# Side-chain swaps in a nanobody against a PRD domain-containing protein

The target is a PRD domain-containing protein from Bacillaceae.

Target sequence: MIAEEIRKVIENSSDSSTCEKIILEVKELLKQANIQMTDAQWLSLVSHLSGMVYRSTHKKLIDPIDKELFNEVSSDSIKLAEKVCNLFNDLHEDEKYLLSIHFESARLKN

Starting nanobody, numbered sequentially along the chain: EVQLVESGGGLVQPGGSLRLSCAASGFFFLGANMSWVRQAPGKGLEWVATIIAITGITDYVDSVKGRFTISRDNAKKSLYLQMNSLRAEDTAVYYCAKPDEDDPRKFSRGQGTLVTVSS

Modelled complex:
């Protein structure tokens, strides 16, 4: 069940209450942006958000990314990802690029 | 349109190695999970390996674990399968596959590349 898998991600997070709060805020942002996701896409995004909670909590920065790989990602997807990253403290500025892939994939599906 | 072109197949002796390549175009490769599937003569399709977008997490059918390695190059929009310690039962047409986001039993694939493992 997708709901049980989401619950497990939250429970296994380094900060379950923050993780759950962020997931709920992202869900609202997706509604406002009229972005629909399959259950598989949603679980993938939730798992990624849990990883960001861990990195934020432990101040574990990702390595800088090759931004040229993201030239085909829409500015709207990157801007949405930036909004989500702003819910966290102590993230690498490149986190928005990795996160944007989820929103771009969902938008291309329609 | 999704285009997937497999290459690198051939005739090899048991215990040998081959590296398969897949050139992808016509879709958002960076965000796609990618798989290899195969079809042995007279048999159905068998899933071989998957690599998850973003995280790079891999998974394999038990019969190839420790012998095959799936990898991807996002800059080249390419998928690879390194096949070591090949066995006769690995003989098949190998397909690069892009799973459907809604239905994991549906996928896009190319024409395939034949691997024959024979003495």
């Amino acid at each position: 069940m997708i709901a049980e898998e989401i619950r497990k991600v939250i429970e296994n997070s380094s900060d379950s209450s923050t993780c759950e709060k962020i997931i709920l805020e992202v869900k609202e942002l997706l509604k406002q942006a009229n972005i629909q996701m399959t259950d598989a896409q949603w679980l993938s995004l939730v798992s990624h958000l849990s990883g960001m909670v861990y990195r934020s909590t432990h101040k574990k920065l990702i390595d800088p990314i090759d931004k040229e790989l993201f030239n085909e990602v829409s500015s709207d997807s990157i801007k949405l990802a930036e909004k989500v990253c702003n819910l966290f403290n102590d993230l690498h500025e490149d986190e928005k690029y990795l996160l944007s892939i989820h929103f771009e994939s969902a938008r291309l599906k329609n | 349109e999704v285009q997937l072109v497999e290459s690198g197949g051939g005739l090899v002796q048991p215990g040998g190695s081959l590296r398969l390549s897949c050139a992808a175009s016509g879709f958002f490769f960076l965000g796609a999970n990618m798989s290899w599937v195969r079809q042995a003569p007279g048999k159905g399709l068998e899933w071989v390996a998957t690599i998850i977008a973003i995280t790079g997490i891999t998974d394999y059918v038990d019969s190839v674990k420790g012998r095959f390695t799936i990898s991807r190059d996002n800059a080249k929009k390419s998928l690879y399968l390194q096949m070591n310690s090949l066995r006769a039962e690995d003989t098949a047409v190998y397909y690069c596959a892009k799973p459907d986001e809604d239905d994991p039993r549906k996928f896009s694939r190319g024409q395939g590349t034949l691997v024959t493992v024979s003495s």

All structures and changes in binding described here come from computation, not measurement.

## L30Y

The swap L30Y is predicted to diminish binding sharply relative to the starting design, which remains the baseline. The binder's L30, in CDR1, rests against target F70 and I101. With tyrosine there, the nanobody cannot be placed reliably on the target. This hydrophobic patch may not accommodate a larger ring with a polar tip.

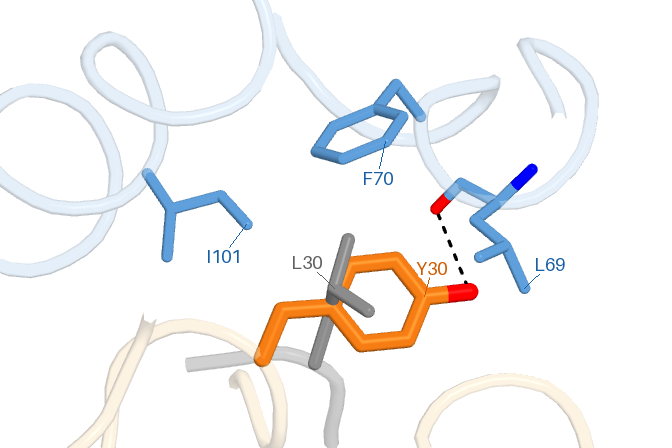
L30Y is shown with the old side chain in gray, the new one in orange, and target L69, F70 and I101 in blue. Dashes in these pictures mark polar contacts in a single prediction; a bond that most other predictions lack is treated as absent in the text.

## L30A/E101M

With L30A/E101M, predicted affinity is much lower, and neither swap is kept. No dependable binding orientation emerges. Alanine probably falls short of target F70 and I101, while methionine gives up the carboxylate with which the binder's E101, in CDR3, hydrogen-bonds to target Q41. Either change could contribute.

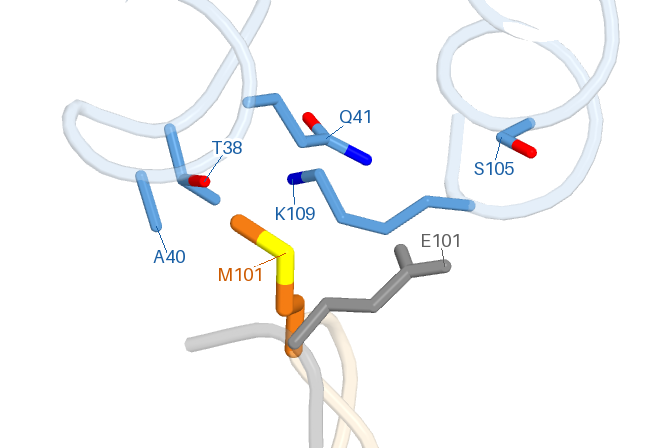
E101M is overlaid on the baseline pose near target T38, Q41 and K109.

## D102W

D102W leaves predicted affinity essentially unchanged, so the baseline stands. In CDR3, the binder's D102 forms a salt bridge with target K109, whereas tryptophan lies against target T38 and K109. The added packing may roughly repay the lost charge pair.

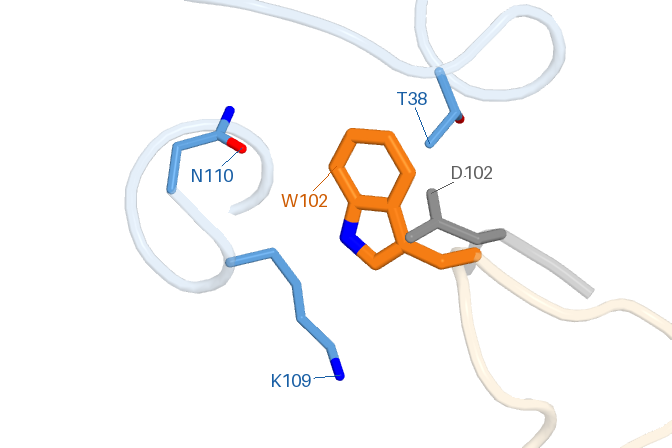
D102W appears beside target T38, K109 and N110.

## L30E/G31Y

The modelled interface deteriorates severely with L30E/G31Y, and the pair is dropped. The variant's position on the target is uncertain. Glutamate would bring a charge to the nonpolar target residues F70 and I101, and tyrosine might crowd the spot where the binder's G31 grazes target I101 and S105.

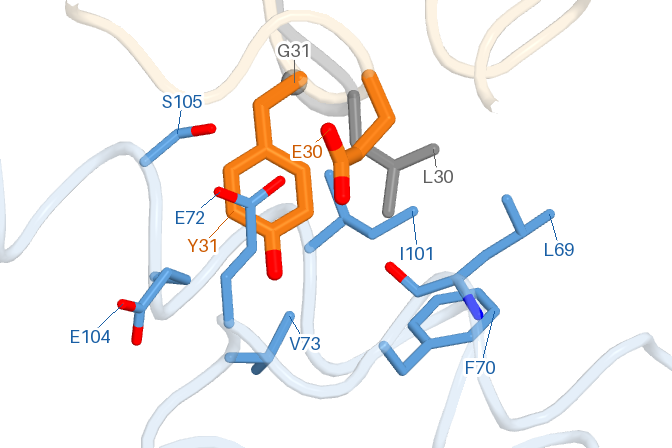
L30E/G31Y is superimposed on the baseline pose beside target F70, I101 and S105.

## I52R/R105N

I52R/R105N is expected to enhance affinity and becomes the new baseline. The binder's I52, in CDR2, has no lasting contact with the target, while the longer arginine just reaches target S44. Binder position 105, in CDR3, makes no consistent contact before or after. These contacts do little to explain the gain, and neither swap can be credited alone.

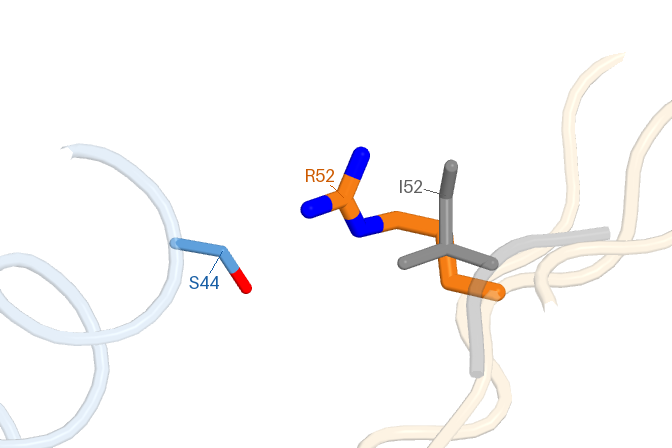
I52R is drawn with target S44.

## L30A/E101Y

L30A/E101Y is expected to reduce affinity greatly and is not carried forward. In the current baseline, the binder's E101 only brushes target T38 and K109, whereas its L30 sits against target F70 and I101. Losing that leucine packing is a plausible cause, but the variant yields no trustworthy complex, and the tyrosine may also matter.

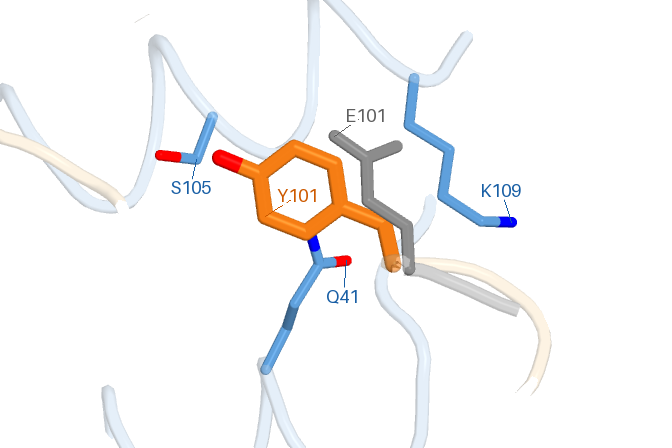
E101Y is placed on the baseline pose with target Q41, S105 and K109.

## F28V/G31A

Predicted affinity is far lower for F28V/G31A, leaving the baseline in place. The binder's F28, in CDR1, nestles among target E72, V73, I101, E104, S105 and L108. Valine probably cannot span this surface, and alanine adds a methyl group where G31 approaches target I101 and S105. Both explanations are inferences, since the variant finds no well-defined orientation.

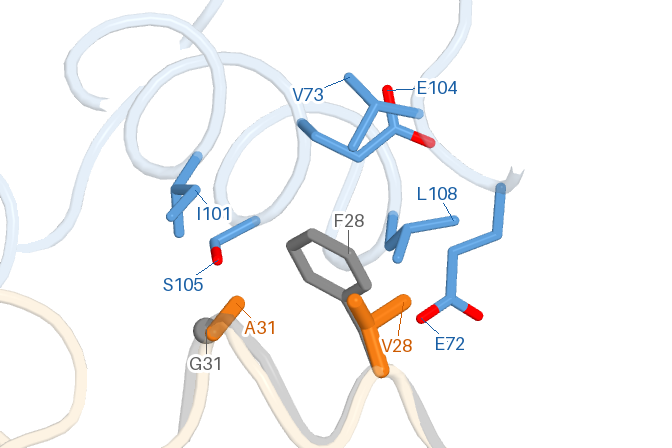
F28V/G31A is overlaid on the baseline pose among target V73, I101, S105 and L108.

## E101T/D102Y

The CDR3 pair E101T/D102Y is predicted to diminish binding substantially and is set aside. Threonine replaces glancing contacts with a hydrogen bond to the backbone of target N110. Tyrosine leans on target T38, but the salt bridge to target K109 disappears, as does packing between the binder's framework residue N74 and target L69. Because D102W removes the same salt bridge without evident cost, that loss alone seems an incomplete explanation.

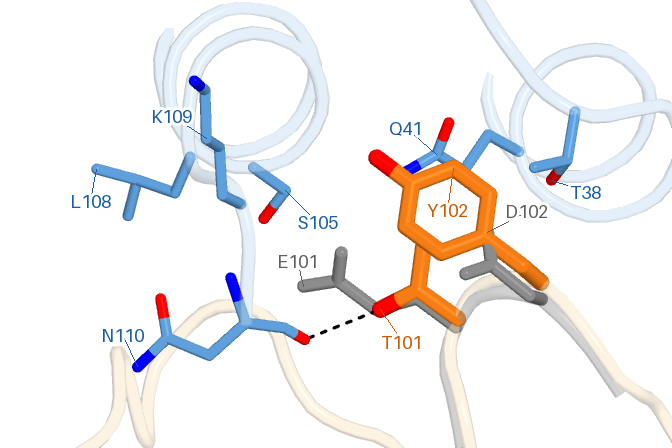
E101T/D102Y is shown near target T38, Q41, K109 and N110.

## R52H/I54L

With the CDR2 swaps R52H/I54L, the modelled interface deteriorates markedly, and the baseline holds. Histidine loses arginine's faint contact with target S44, while leucine meets target I101 and H102 as isoleucine does. Elsewhere, binder E101 gains contact with target N110, and binder N74 parts from target L69. Altered branching at position 54 might shift the nanobody's seating, but these modest changes do not clearly account for so large a drop.

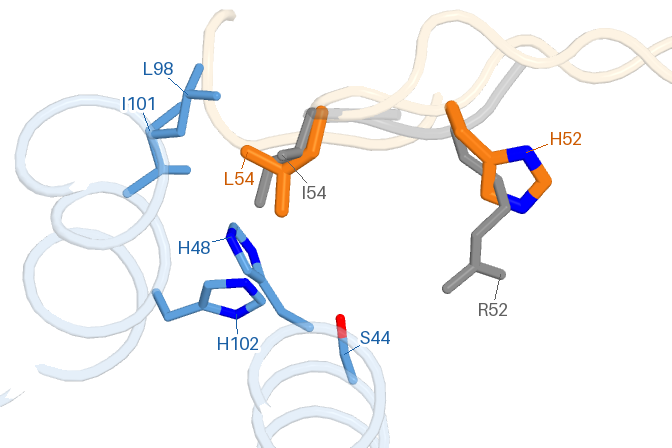
R52H/I54L appears with target S44, H48, L98, I101 and H102.

## L30V/G31E

L30V/G31E gives much lower predicted affinity and is discarded. No reliable arrangement of the two proteins results. Valine is hydrophobic but has less reach than leucine toward target F70 and I101. Glutamate introduces bulk and charge near target I101 and S105, where there may be little room for either.

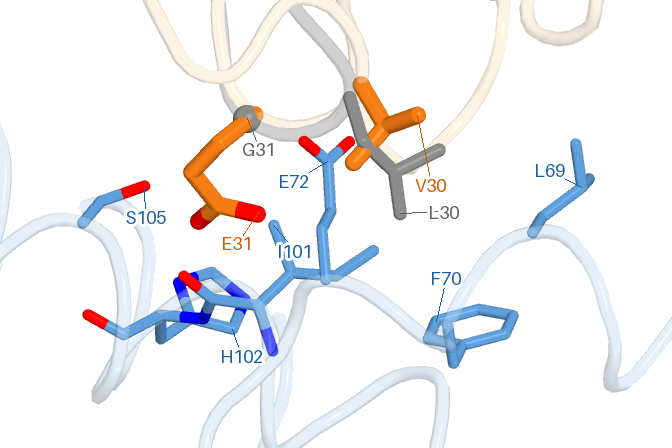
L30V/G31E is superimposed on the baseline pose near target F70, I101 and S105.

## E101N

The modelled interface is about as good with E101N as without it, so the baseline keeps glutamate. Asparagine rests against target N110 instead of skimming target T38 and K109. Removing the negative charge with this shorter side chain is apparently not enough to help.

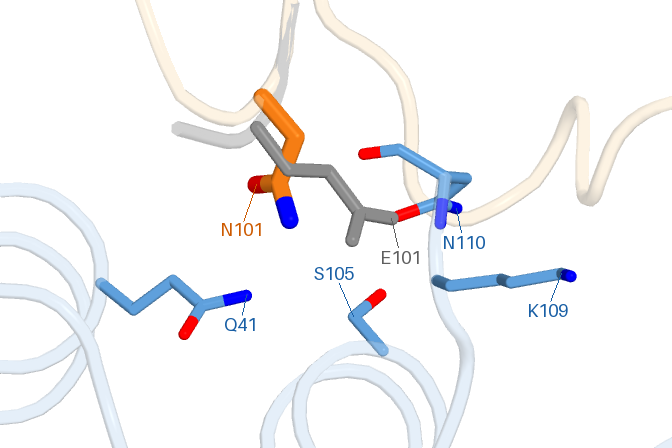
E101N is drawn beside target Q41, S105, K109 and N110.

## L30H

L30H is expected to reduce affinity steeply, and leucine stays. As with L30Y, a single swap at the contact with target F70 and I101 leaves the nanobody without a convincing placement. Together, the two variants suggest that this patch suits an aliphatic side chain better than a ring bearing polar atoms.

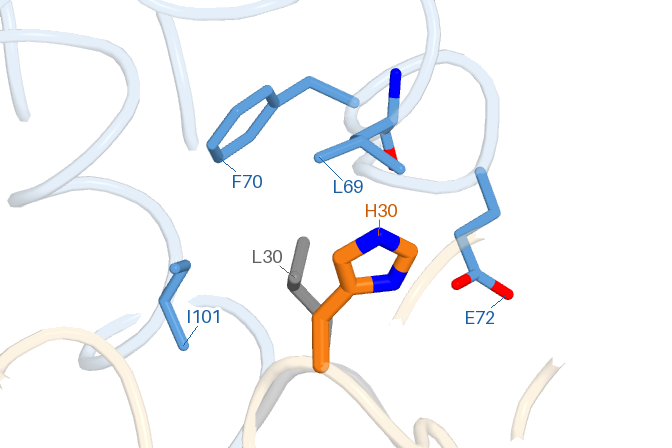
L30H is laid over the baseline pose with target L69, F70, E72 and I101.

## F28W

Predicted affinity is far lower with F28W, so phenylalanine is retained. Its ring fits between target E72 and V73 on one side and the target helix bearing I101, E104, S105 and L108 on the other. Tryptophan is also aromatic, yet its contacts cannot be assigned with confidence. The site probably selects for size and shape as well as hydrophobicity.

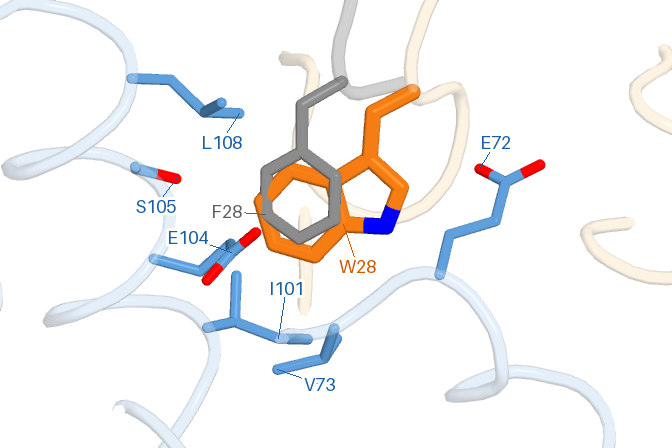
F28W is shown among target E72, V73, I101, E104, S105 and L108.

## I57D/E101Q

The modelled interface improves with I57D/E101Q, and both swaps join the baseline. Where glutamate only grazes the target, glutamine settles against target Q41, K109 and N110 and hydrogen-bonds to the N110 backbone. Target N110 also gains hydrogen bonds with the binder's F28 backbone and with binder K98. Position 57, in CDR2, has no persistent contact as either residue. The contacts point to the neutral amide, which reaches farther than asparagine, but this variant does not isolate its effect.

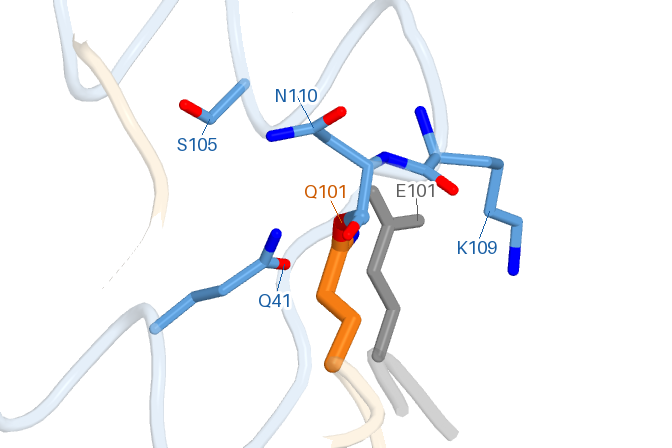
E101Q appears alongside target Q41, S105, K109 and N110.

## Q101L

Q101L is predicted to boost binding and is carried forward. Leucine gives up glutamine's hydrogen bond to the backbone of target N110, but keeps the packing with target Q41, K109 and N110 and adds target T38. The binder's F28 now also lies against target N110. Polar residues have nonpolar parts, such as threonine's methyl group and lysine's methylene chain, and covering these may be worth more here than the hydrogen bond.

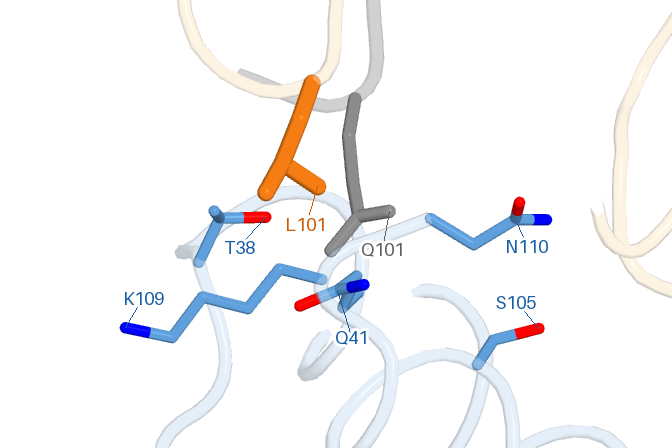
Q101L is drawn with target T38, Q41, K109 and N110.

## A32N/I54S

A32N/I54S is expected to reduce affinity drastically, and the baseline is unchanged. The binder's A32, in CDR1, lightly touches target N110, and its I54 covers target I101 and H102. Serine would remove much of that hydrophobic contact, while asparagine might crowd target N110. The modelled complex is too uncertain to confirm either idea.

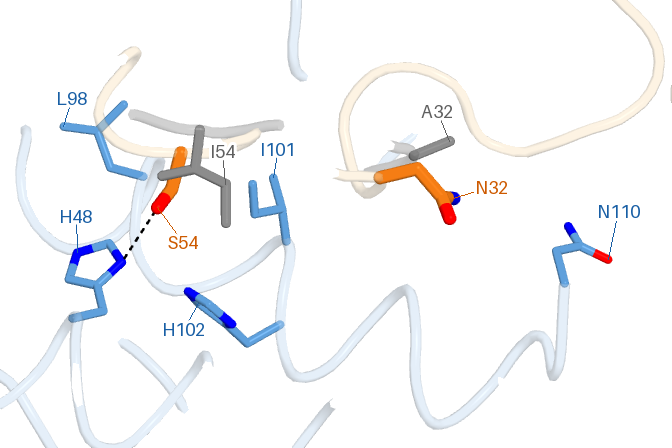
A32N/I54S is overlaid on the baseline pose near target I101, H102 and N110.

## The final design: I52R/I57D/E101L/R105N

The best design overall is the Q101L variant, which differs from the start by I52R/I57D/E101L/R105N. Its predicted affinity is much higher than that of the starting nanobody, and its interface is modelled with confidence.

Final sequence: EVQLVESGGGLVQPGGSLRLSCAASGFFFLGANMSWVRQAPGKGLEWVATIRAITGDTDYVDSVKGRFTISRDNAKKSLYLQMNSLRAEDTAVYYCAKPDLDDPNKFSRGQGTLVTVSS

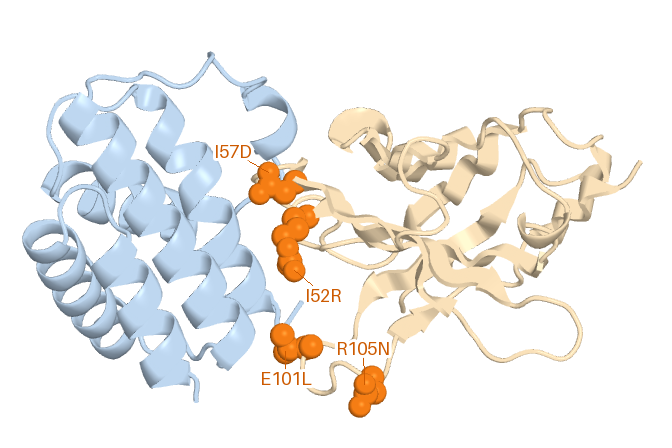
The whole final complex shows the target in pale blue and the binder in pale orange, with side chains that differ from the start as orange spheres.

## What this target wants from a binder

The predictions favor a closely fitted hydrophobic core around target I101. The binder supplies phenylalanine at 28, leucine at 30 against target F70, and isoleucine at 54 against target H102. Glycine at 31 lies close to target S105 and, in the final model, hydrogen-bonds to it through the backbone. The evidence is firmest for F28 and L30, since G31 and I54 change only alongside other residues.

Beside this core, the predictions favor leucine over glutamine at binder position 101, against target T38, Q41, K109 and N110. Supporting contacts come from binder K77, salt-bridged to target E72; binder N74, resting on target L69; and binder K98, hydrogen-bonded to the backbone of target N110. The binder's R52, D57 and N105 belong to favored variants, but their individual value is unknown.

The swaps to avoid, according to the models, are those that reshape the core: a larger ring at 28, polar rings at 30, and probably shorter or charged side chains at 30, a smaller one at 28, added bulk at 31 or the loss of isoleucine at 54.